Antibody Fv design against a bacterial helix-turn-helix protein

A small alanine, set among arginines and lysines on one helix, marks the site studied here. The target is a bacterial helix-turn-helix protein, possibly just one domain of it, and the binder is an antibody Fv. All structures and effects on binding come from computational predictions, and none is a measurement.

Target sequence: MNNDLEILGDNIRIERAKRKLTQEQLAEMCGSMSGQHLGKIEKGEIDIRTTTLFAILRALDCDLKDLIDLRGEKNGKS

Starting design: VH: QITLKESGPTLVKPTQTLTLTCTVSGFSLTKHSVHWIRQPPGKALEWLGVIYKDGDTDYNAAFMSRLTITKDNSKNQVVLTMNNMDPVDTATYYCARMSSRIAGFVYWGQGTLVTVSS VL: DIQMTQSPSSLSASVGDRVTITCKASQDIYALLAWYQQKPGKAPKLLIYDASKRATGVPDRFSGSGYGTDFTFTISSLQPEDIATYFCQQNFENPKTFGQGTKLEIK

Computed backbone of the complex, before any changes:
Amino acid sequence: MNNDLEILGDNIRIERAKRKLTQEQLAEMCGSMSGQHLGKIEKGEIDIRTTTLFAILRALDCDLKDLIDLRGEKNGKS
Amino acid sequence: QITLKESGPTLVKPTQTLTLTCTVSGFSLTKHSVHWIRQPPGKALEWLGVIYKDGDTDYNAAFMSRLTITKDNSKNQVVLTMNNMDPVDTATYYCARMSSRIAGFVYWGQGTLVTVSS
Amino acid sequence: DIQMTQSPSSLSASVGDRVTITCKASQDIYALLAWYQQKPGKAPKLLIYDASKRATGVPDRFSGSGYGTDFTFTISSLQPEDIATYFCQQNFENPKTFGQGTKLEIK
């Protein structure tokens, strides 16, 4: 059940790090989110609202498929 | 000009509670996070925790059971409270802030040495 | 927690020498690494961020490189005012963690 949140969170942290963004910087770009809250999202500990997901996508300038592919292709990326 | 300054006792006895205040100027605590970082004499810096602009906190697990960070946005003050001090907690304590554009601690207080001894 | 292992712990060099310090992260931190200079009795000063970018006002003799787990900090021509301790710090995640430092002396 929470595997989807873990996949999403892990991909968010990877795309953030590729862009040389700290958790604080990405959270600031998303608006009223704290770095701790983003950290919990990246660990899969929060079931986020769709509007929060959109804010993250805009801040990272990426598509939803970059963060999650439920066909299993991106899970366990190597 | 952005400044941070630590204040509080310089000598604390073992088992006592340390309270340090970081007074900030040139920026708003409602818009920026403040971190606490310490340095034992001759040793590496240790990150203690952060208080975010919304008042949420994150703590280093090694200190989590005895560490509290709070703030008063209107007084421009961030407060570190550390319970049950031990001589190994002797260190210089800093408050610090990152820049919004640079992934690093750009602004530091001058630091305050806290000695824990009988 | 991400451990940052720095080498060497101390270094003695002459004015004009090239100095190299290394830092290894216990896991991939991509380019989220900073280097600091700290002089006795002073707060740290940020020199390098994002592994290779100089902070504002930092002389170009200071440089950094690396990606992933292995990082290098270089002073191309050592100056007398560069006597200090240098250390790395990862910005990938909390807790933020620091290398143990390299004490640089001029002989």

Binder residues carry H: for the heavy chain or L: for the light chain, and target residues have no prefix. Numbering is sequential along each chain and follows no antibody scheme. At the start, the light chain covers the largely basic stretch from Arg13 to Thr22, including that alanine, Ala17. The heavy chain meets the acidic and polar surface from Glu24 to Gln36. Each mutant is made from and compared with the reference, the best design so far, and a swap is carried forward only if it improves on it.

H:p.Tyr52Lys replaces a CDR-H2 tyrosine that lies across Glu24, Ser34, Gly35 and Gln36 and hydrogen bonds to the Gln36 backbone. The swap is predicted to diminish binding. The mutant cannot be placed reliably on the target, but a thin, flexible lysine probably cannot cover this surface as a ring does.

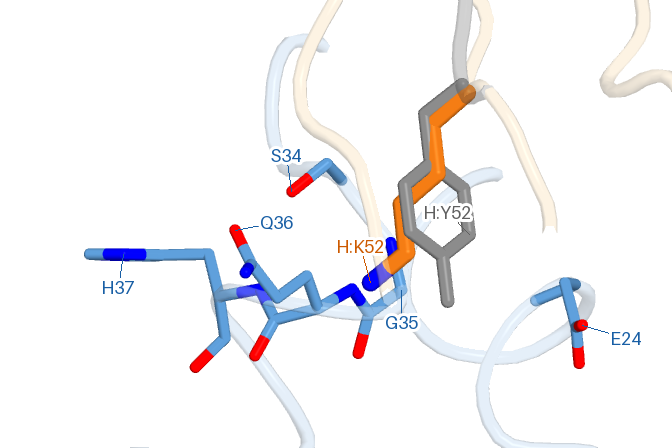
H:p.Tyr52Lys is overlaid on the reference pose near Glu24, Ser34, Gly35 and Gln36, with the old side chain gray, the new one orange and target residues blue. Here and below, any dashes link polar atoms that lie close in one sampled model; only those that persist from model to model count as bonds in the text.

In CDR-L1, L:p.Ala31Tyr changes an alanine that only grazes Lys20. Predicted binding diminishes, and the arrangement of the complex becomes uncertain. There may be too little room for a large ring beside this target loop.

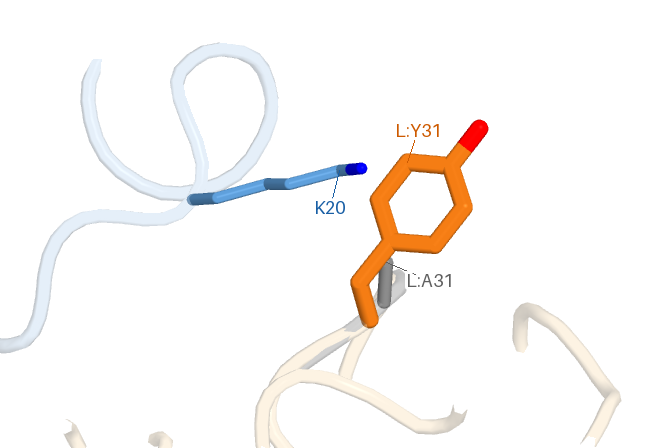
L:p.Ala31Tyr is shown with target Lys20.

Next door, L:p.Leu32Lys alters a leucine that rests against Ala17, Lys20 and Leu21. This is predicted to diminish binding. No dependable pose emerges, though the likely cost is the loss of nonpolar packing together with a new positive charge near Lys20.

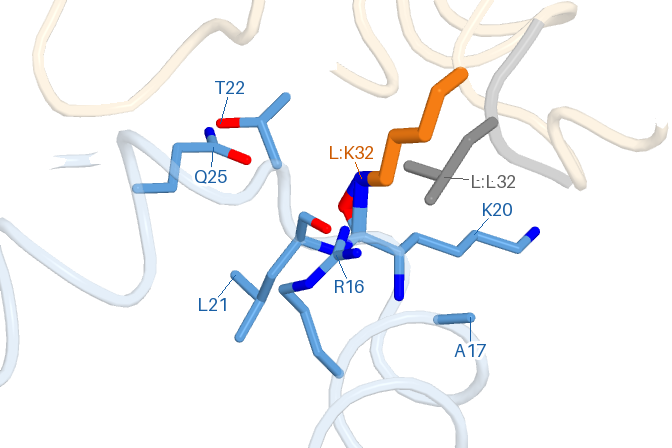
L:p.Leu32Lys appears among target residues including Ala17, Lys20 and Leu21.

L:p.Lys96Tyr exchanges a CDR-L3 lysine in marginal contact with Glu24. Binding is predicted to stay about level, and the reference is unchanged. The tyrosine brushes Thr22 instead, which suggests that neither side chain contributes much here.

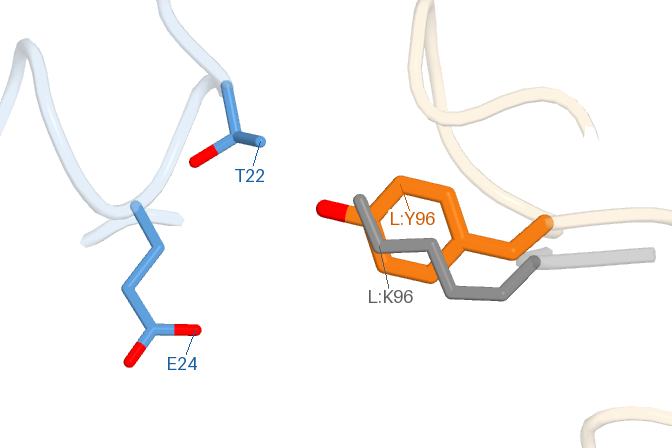
L:p.Lys96Tyr is drawn with target Thr22 and Glu24.

Also in CDR-L3, L:p.Phe92Ile replaces a phenylalanine that leans on Arg13 and Ala17 while its backbone hydrogen bonds to Arg16. The swap is predicted to boost binding, and this mutant becomes the reference. Isoleucine keeps the same partners and the backbone bond, so the contacts alone do not explain the gain. A compact, branched side chain may fit the helix surface more closely.

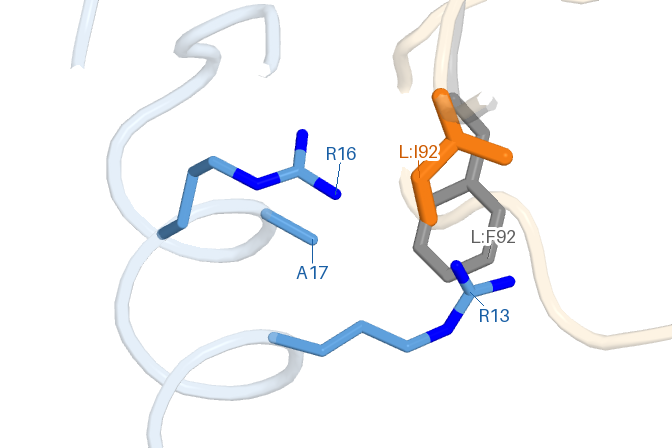
L:p.Phe92Ile is shown against target Arg13, Arg16 and Ala17.

L:p.Ala31Ser adds a hydroxyl to the CDR-L1 alanine, which sits against Lys20 in the new reference. Predicted binding holds steady, so alanine stays. Serine touches Lys20 only lightly, and elsewhere H:His35 gains a hydrogen bond to Glu24. A small, neutral replacement seems to be tolerated where tyrosine is not.

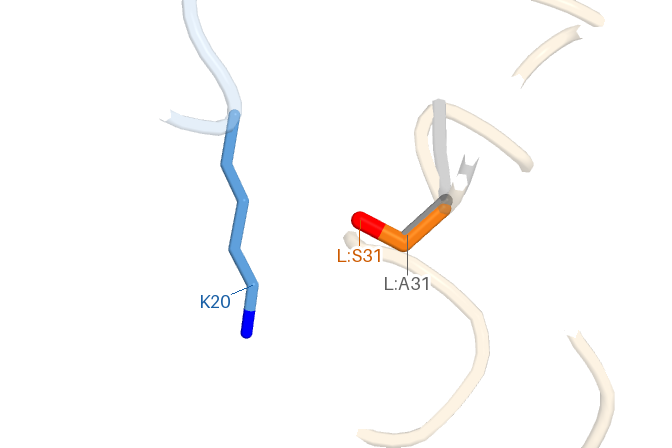
L:p.Ala31Ser appears beside target Lys20.

H:p.Asp58Asn removes the charge from a CDR-H2 aspartate that lies against Gln36. The computed effect on binding is negligible, and the swap is dropped. Asparagine meets Gln36 in the same way, and the bond from H:His35 to Glu24 appears again. The negative charge here looks dispensable.

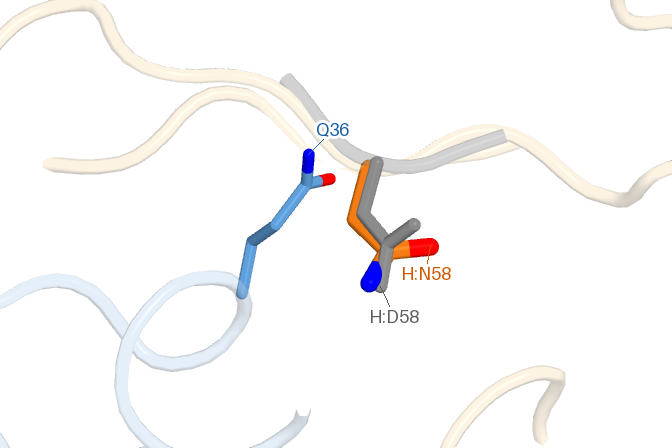
H:p.Asp58Asn is drawn with target Gln36.

L:p.Ile92Glu puts an acid in place of the isoleucine that contacts Arg13 and Ala17 and bonds to Arg16 through its backbone. It is predicted to diminish binding sharply, leaving no trustworthy pose. The nearby arginines might seem to invite a carboxylate, but the surface around Ala17 probably suits a nonpolar partner better.

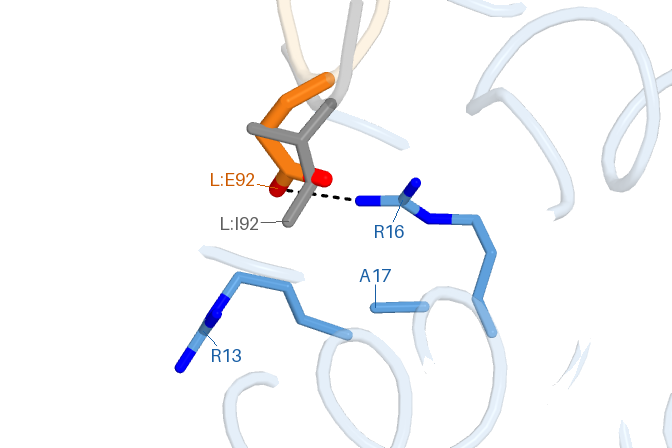
L:p.Ile92Glu is shown with target Arg13, Arg16 and Ala17.

L:p.Ile92Trp trades the same isoleucine, on Arg13 and Ala17, for the largest aromatic side chain. Predicted binding is greatly diminished, and the binder's placement is again uncertain. With isoleucine ahead of phenylalanine and tryptophan far behind, size and shape appear to matter here as well as hydrophobicity.

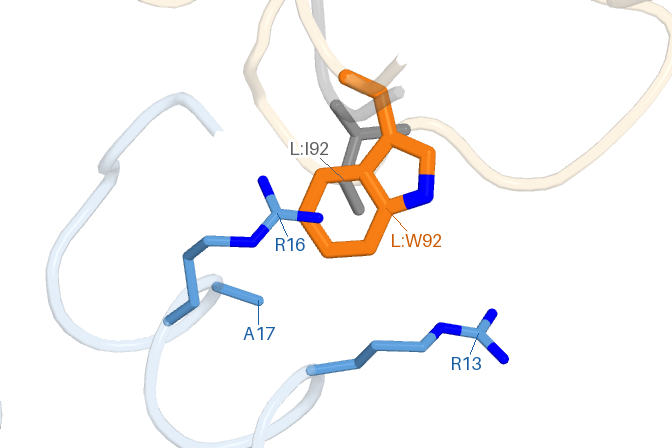
L:p.Ile92Trp appears alongside target Arg13, Arg16 and Ala17.

Back in CDR-H2, H:p.Asp58Arg reverses the charge of the aspartate resting on Gln36. The swap is predicted to diminish binding by a wide margin. Its contacts cannot be assigned with confidence. Since asparagine is tolerated, arginine's length or positive charge is a likelier cause than the loss of the acid.

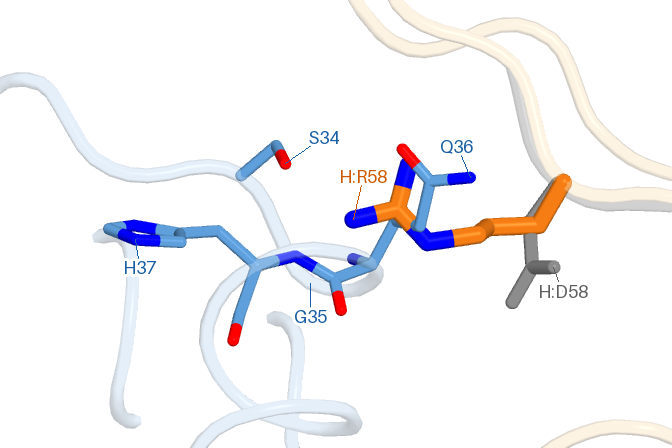
H:p.Asp58Arg is overlaid on the reference pose near target Ser34, Gly35, Gln36 and His37.

H:p.Tyr52His substitutes a smaller ring for the tyrosine spanning Glu24, Ser34, Gly35 and Gln36. Binding is predicted to diminish. Histidine still reaches Glu24 and Ser34 but loses Gly35 and Gln36, and the salt bridge from H:Lys53 to Glu28 also goes. Together with the lysine mutant, this suggests that the breadth of tyrosine's coverage matters.

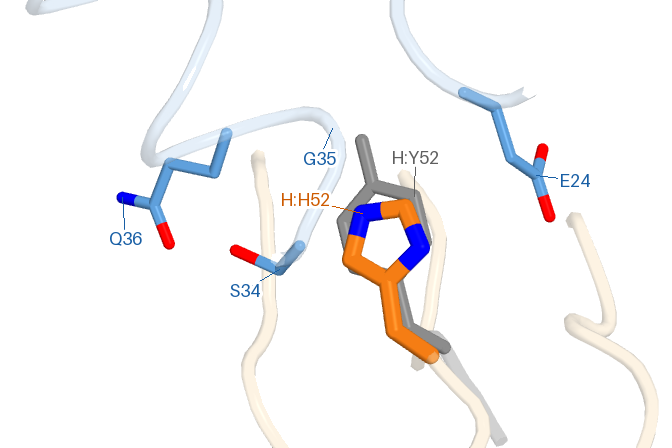
H:p.Tyr52His is shown with target Glu24, Ser34, Gly35 and Gln36.

L:p.Glu93Tyr replaces the CDR-L3 glutamate that forms a salt bridge with Arg13. The prediction is for diminished binding. Tyrosine lies against Arg13, while H:Lys53 loses its bridge to Glu28 and L:Leu32 its contact with Leu21. Ring packing seems a poor substitute for the charge pair, and the distant losses may reflect a shift of the whole binder.

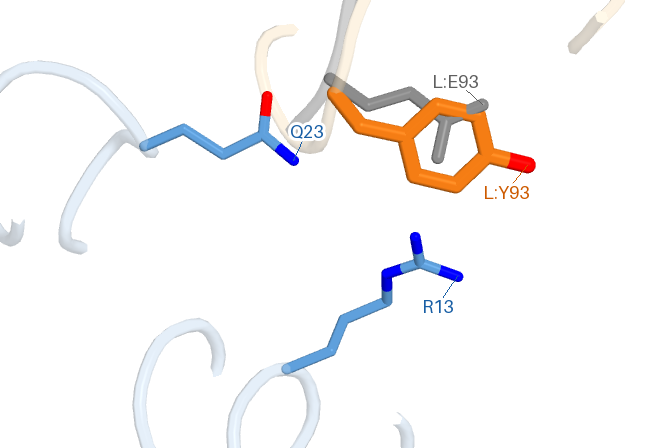
L:p.Glu93Tyr is drawn with target Arg13 and Gln23.

In CDR-H3, H:p.Ser100Lys changes a serine whose backbone hydrogen bonds to Gln25. This is predicted to boost binding, and the swap joins L:p.Phe92Ile in the reference. The backbone bond persists, and no new contact in this mutant accounts for the improvement. One plausible cause is attraction between the long, positive side chain and nearby Glu28.

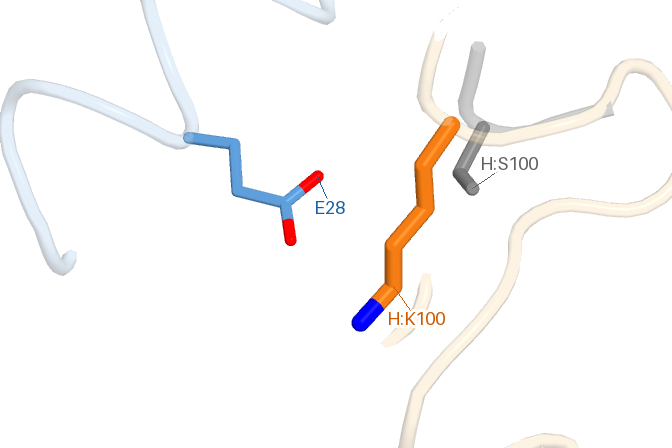
H:p.Ser100Lys appears with target Glu28.

H:p.Arg101Asp reverses the charge of the adjacent arginine, which only skims Gln25. Binding is predicted to be essentially unchanged, so the reference keeps arginine. Aspartate makes equally slight contact, and the position probably lies too far out of the interface for its charge to count.

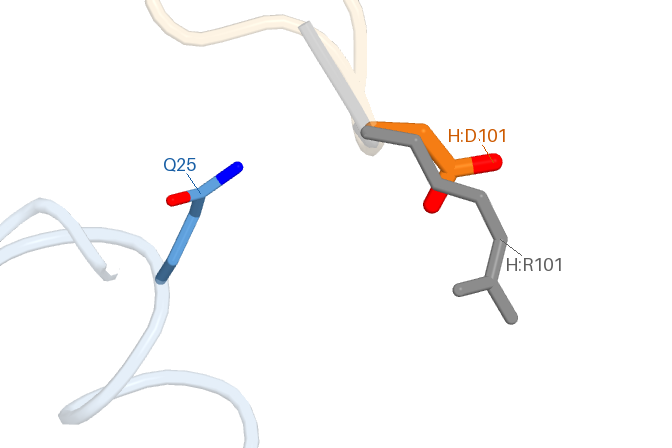
H:p.Arg101Asp is shown beside target Gln25.

L:p.Tyr30Arg exchanges a CDR-L1 tyrosine that now covers Ala17 and Lys18. Predicted binding diminishes steeply, and no reliable complex results. The swap likely removes a flat packing surface while bringing positive charge up to an already basic helix.

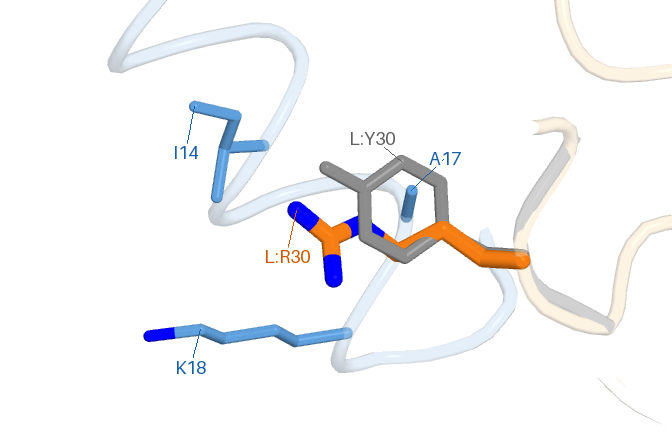
L:p.Tyr30Arg is drawn with target Ile14, Ala17 and Lys18.

H:p.Ala103Gln lengthens a CDR-H3 alanine that is just within reach of Thr22 and Gln25. The swap is predicted to diminish binding. Yet glutamine packs against both residues and hydrogen bonds to Gln25 and the Lys20 backbone, so the contacts do not explain the loss. Confining a flexible polar side chain and stripping away its water may cost more than the bonds return.

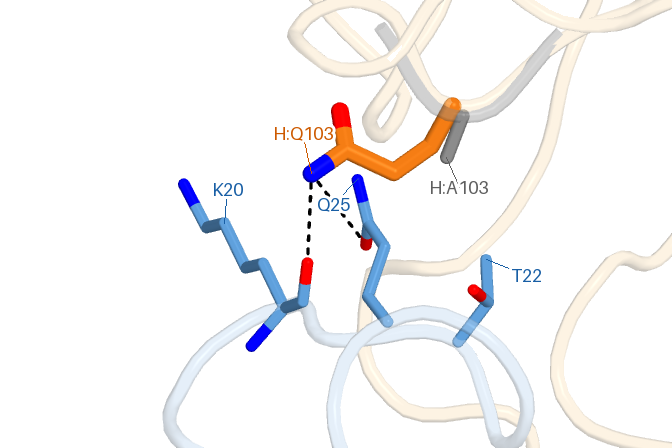
H:p.Ala103Gln appears with target Lys20, Thr22 and Gln25.

L:p.Ala31Asp introduces an acid at the CDR-L1 alanine, which in this reference makes only faint contact with Lys20. Binding is predicted to diminish severely. Aspartate does form a salt bridge with Lys20, L:Lys53 no longer sits close to that like charge, and L:Leu32 gains Thr22. However, L:Tyr30 loses Lys18 and L:Ile92 loses Ala17. The bridge may come at the expense of packing along the helix, consistent with this position preferring small, neutral residues.

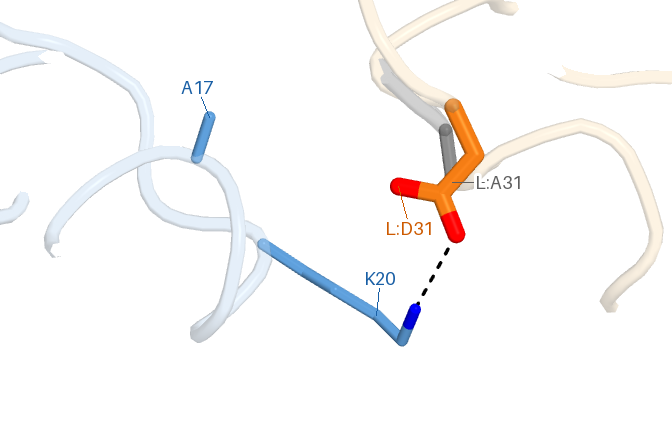
L:p.Ala31Asp is shown with target Ala17 and Lys20.

H:p.Asp54Asn neutralizes a CDR-H2 aspartate at the edge of the interface, in slight contact with Ser34. The swap is predicted to boost binding and is carried into the reference. Asparagine stays just as peripheral, while H:Asp56 gains packing against Gln36, H:Asp58 loses it, and H:Tyr52 gives up its bond to the Gln36 backbone. These shifts offer no clear explanation, although less negative charge near the target's acidic patch may help.

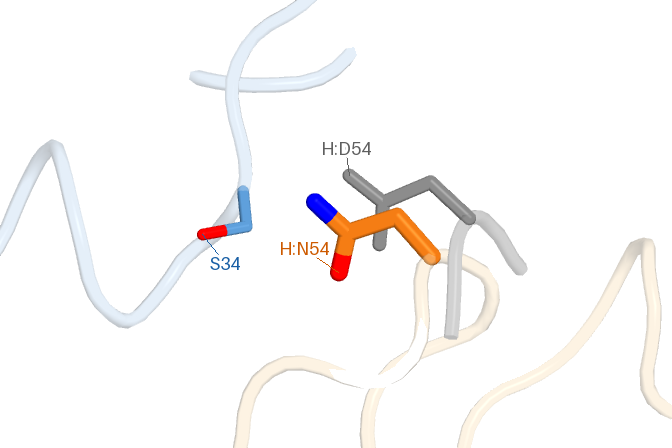
H:p.Asp54Asn is drawn beside target Ser34.

The best design overall is L:p.Phe92Ile + H:p.Ser100Lys + H:p.Asp54Asn. Together these swaps are predicted to boost binding greatly over the start, and the interface is modelled with confidence. In this complex H:Ser33 hydrogen bonds to Glu24, and H:Lys100 joins H:Lys53 in bridging to Glu28, which supports an electrostatic reading of the lysine swap.

Final design: VH: QITLKESGPTLVKPTQTLTLTCTVSGFSLTKHSVHWIRQPPGKALEWLGVIYKNGDTDYNAAFMSRLTITKDNSKNQVVLTMNNMDPVDTATYYCARMSKRIAGFVYWGQGTLVTVSS VL: DIQMTQSPSSLSASVGDRVTITCKASQDIYALLAWYQQKPGKAPKLLIYDASKRATGVPDRFSGSGYGTDFTFTISSLQPEDIATYFCQQNIENPKTFGQGTKLEIK

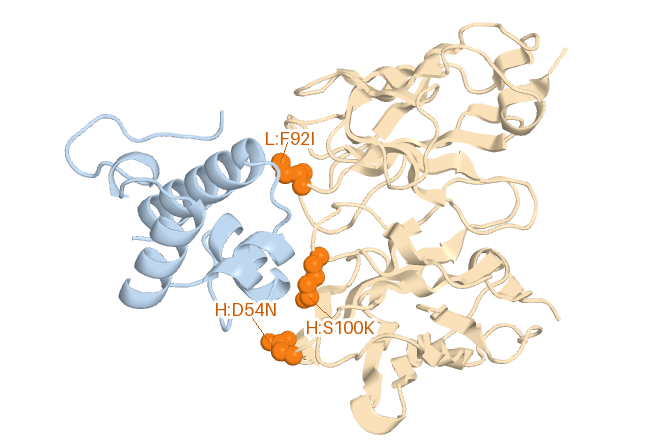
The whole final complex has the target in pale blue, the binder in pale orange and the side chains that differ from the start as orange spheres.

On the basic side of this target, the predictions favor largely nonpolar packing around Ala17: a ring at L:Tyr30, an aliphatic chain at L:Leu32 and a compact, branched one at L:Ile92, with the acid L:Glu93 paired to Arg13. On the acidic and polar side, they favor the broad ring of H:Tyr52 across Glu24 and Ser34 to Gln36, positive charge toward Glu28 from H:Lys100, and a neutral amide at H:Asn54. The salt bridge of H:Lys53 and the hydrogen bonds of H:Asp56 and the H:Thr57 backbone also belong to the modelled interface, though no swap tests them.

The predictions argue against positive residues in place of L:Tyr30 or L:Leu32, an acid or a very large ring in place of L:Ile92, and arginine in place of H:Asp58. They favor keeping L:Ala31 small and neutral and H:Ala103 small, even when a longer side chain offers an extra salt bridge or hydrogen bond.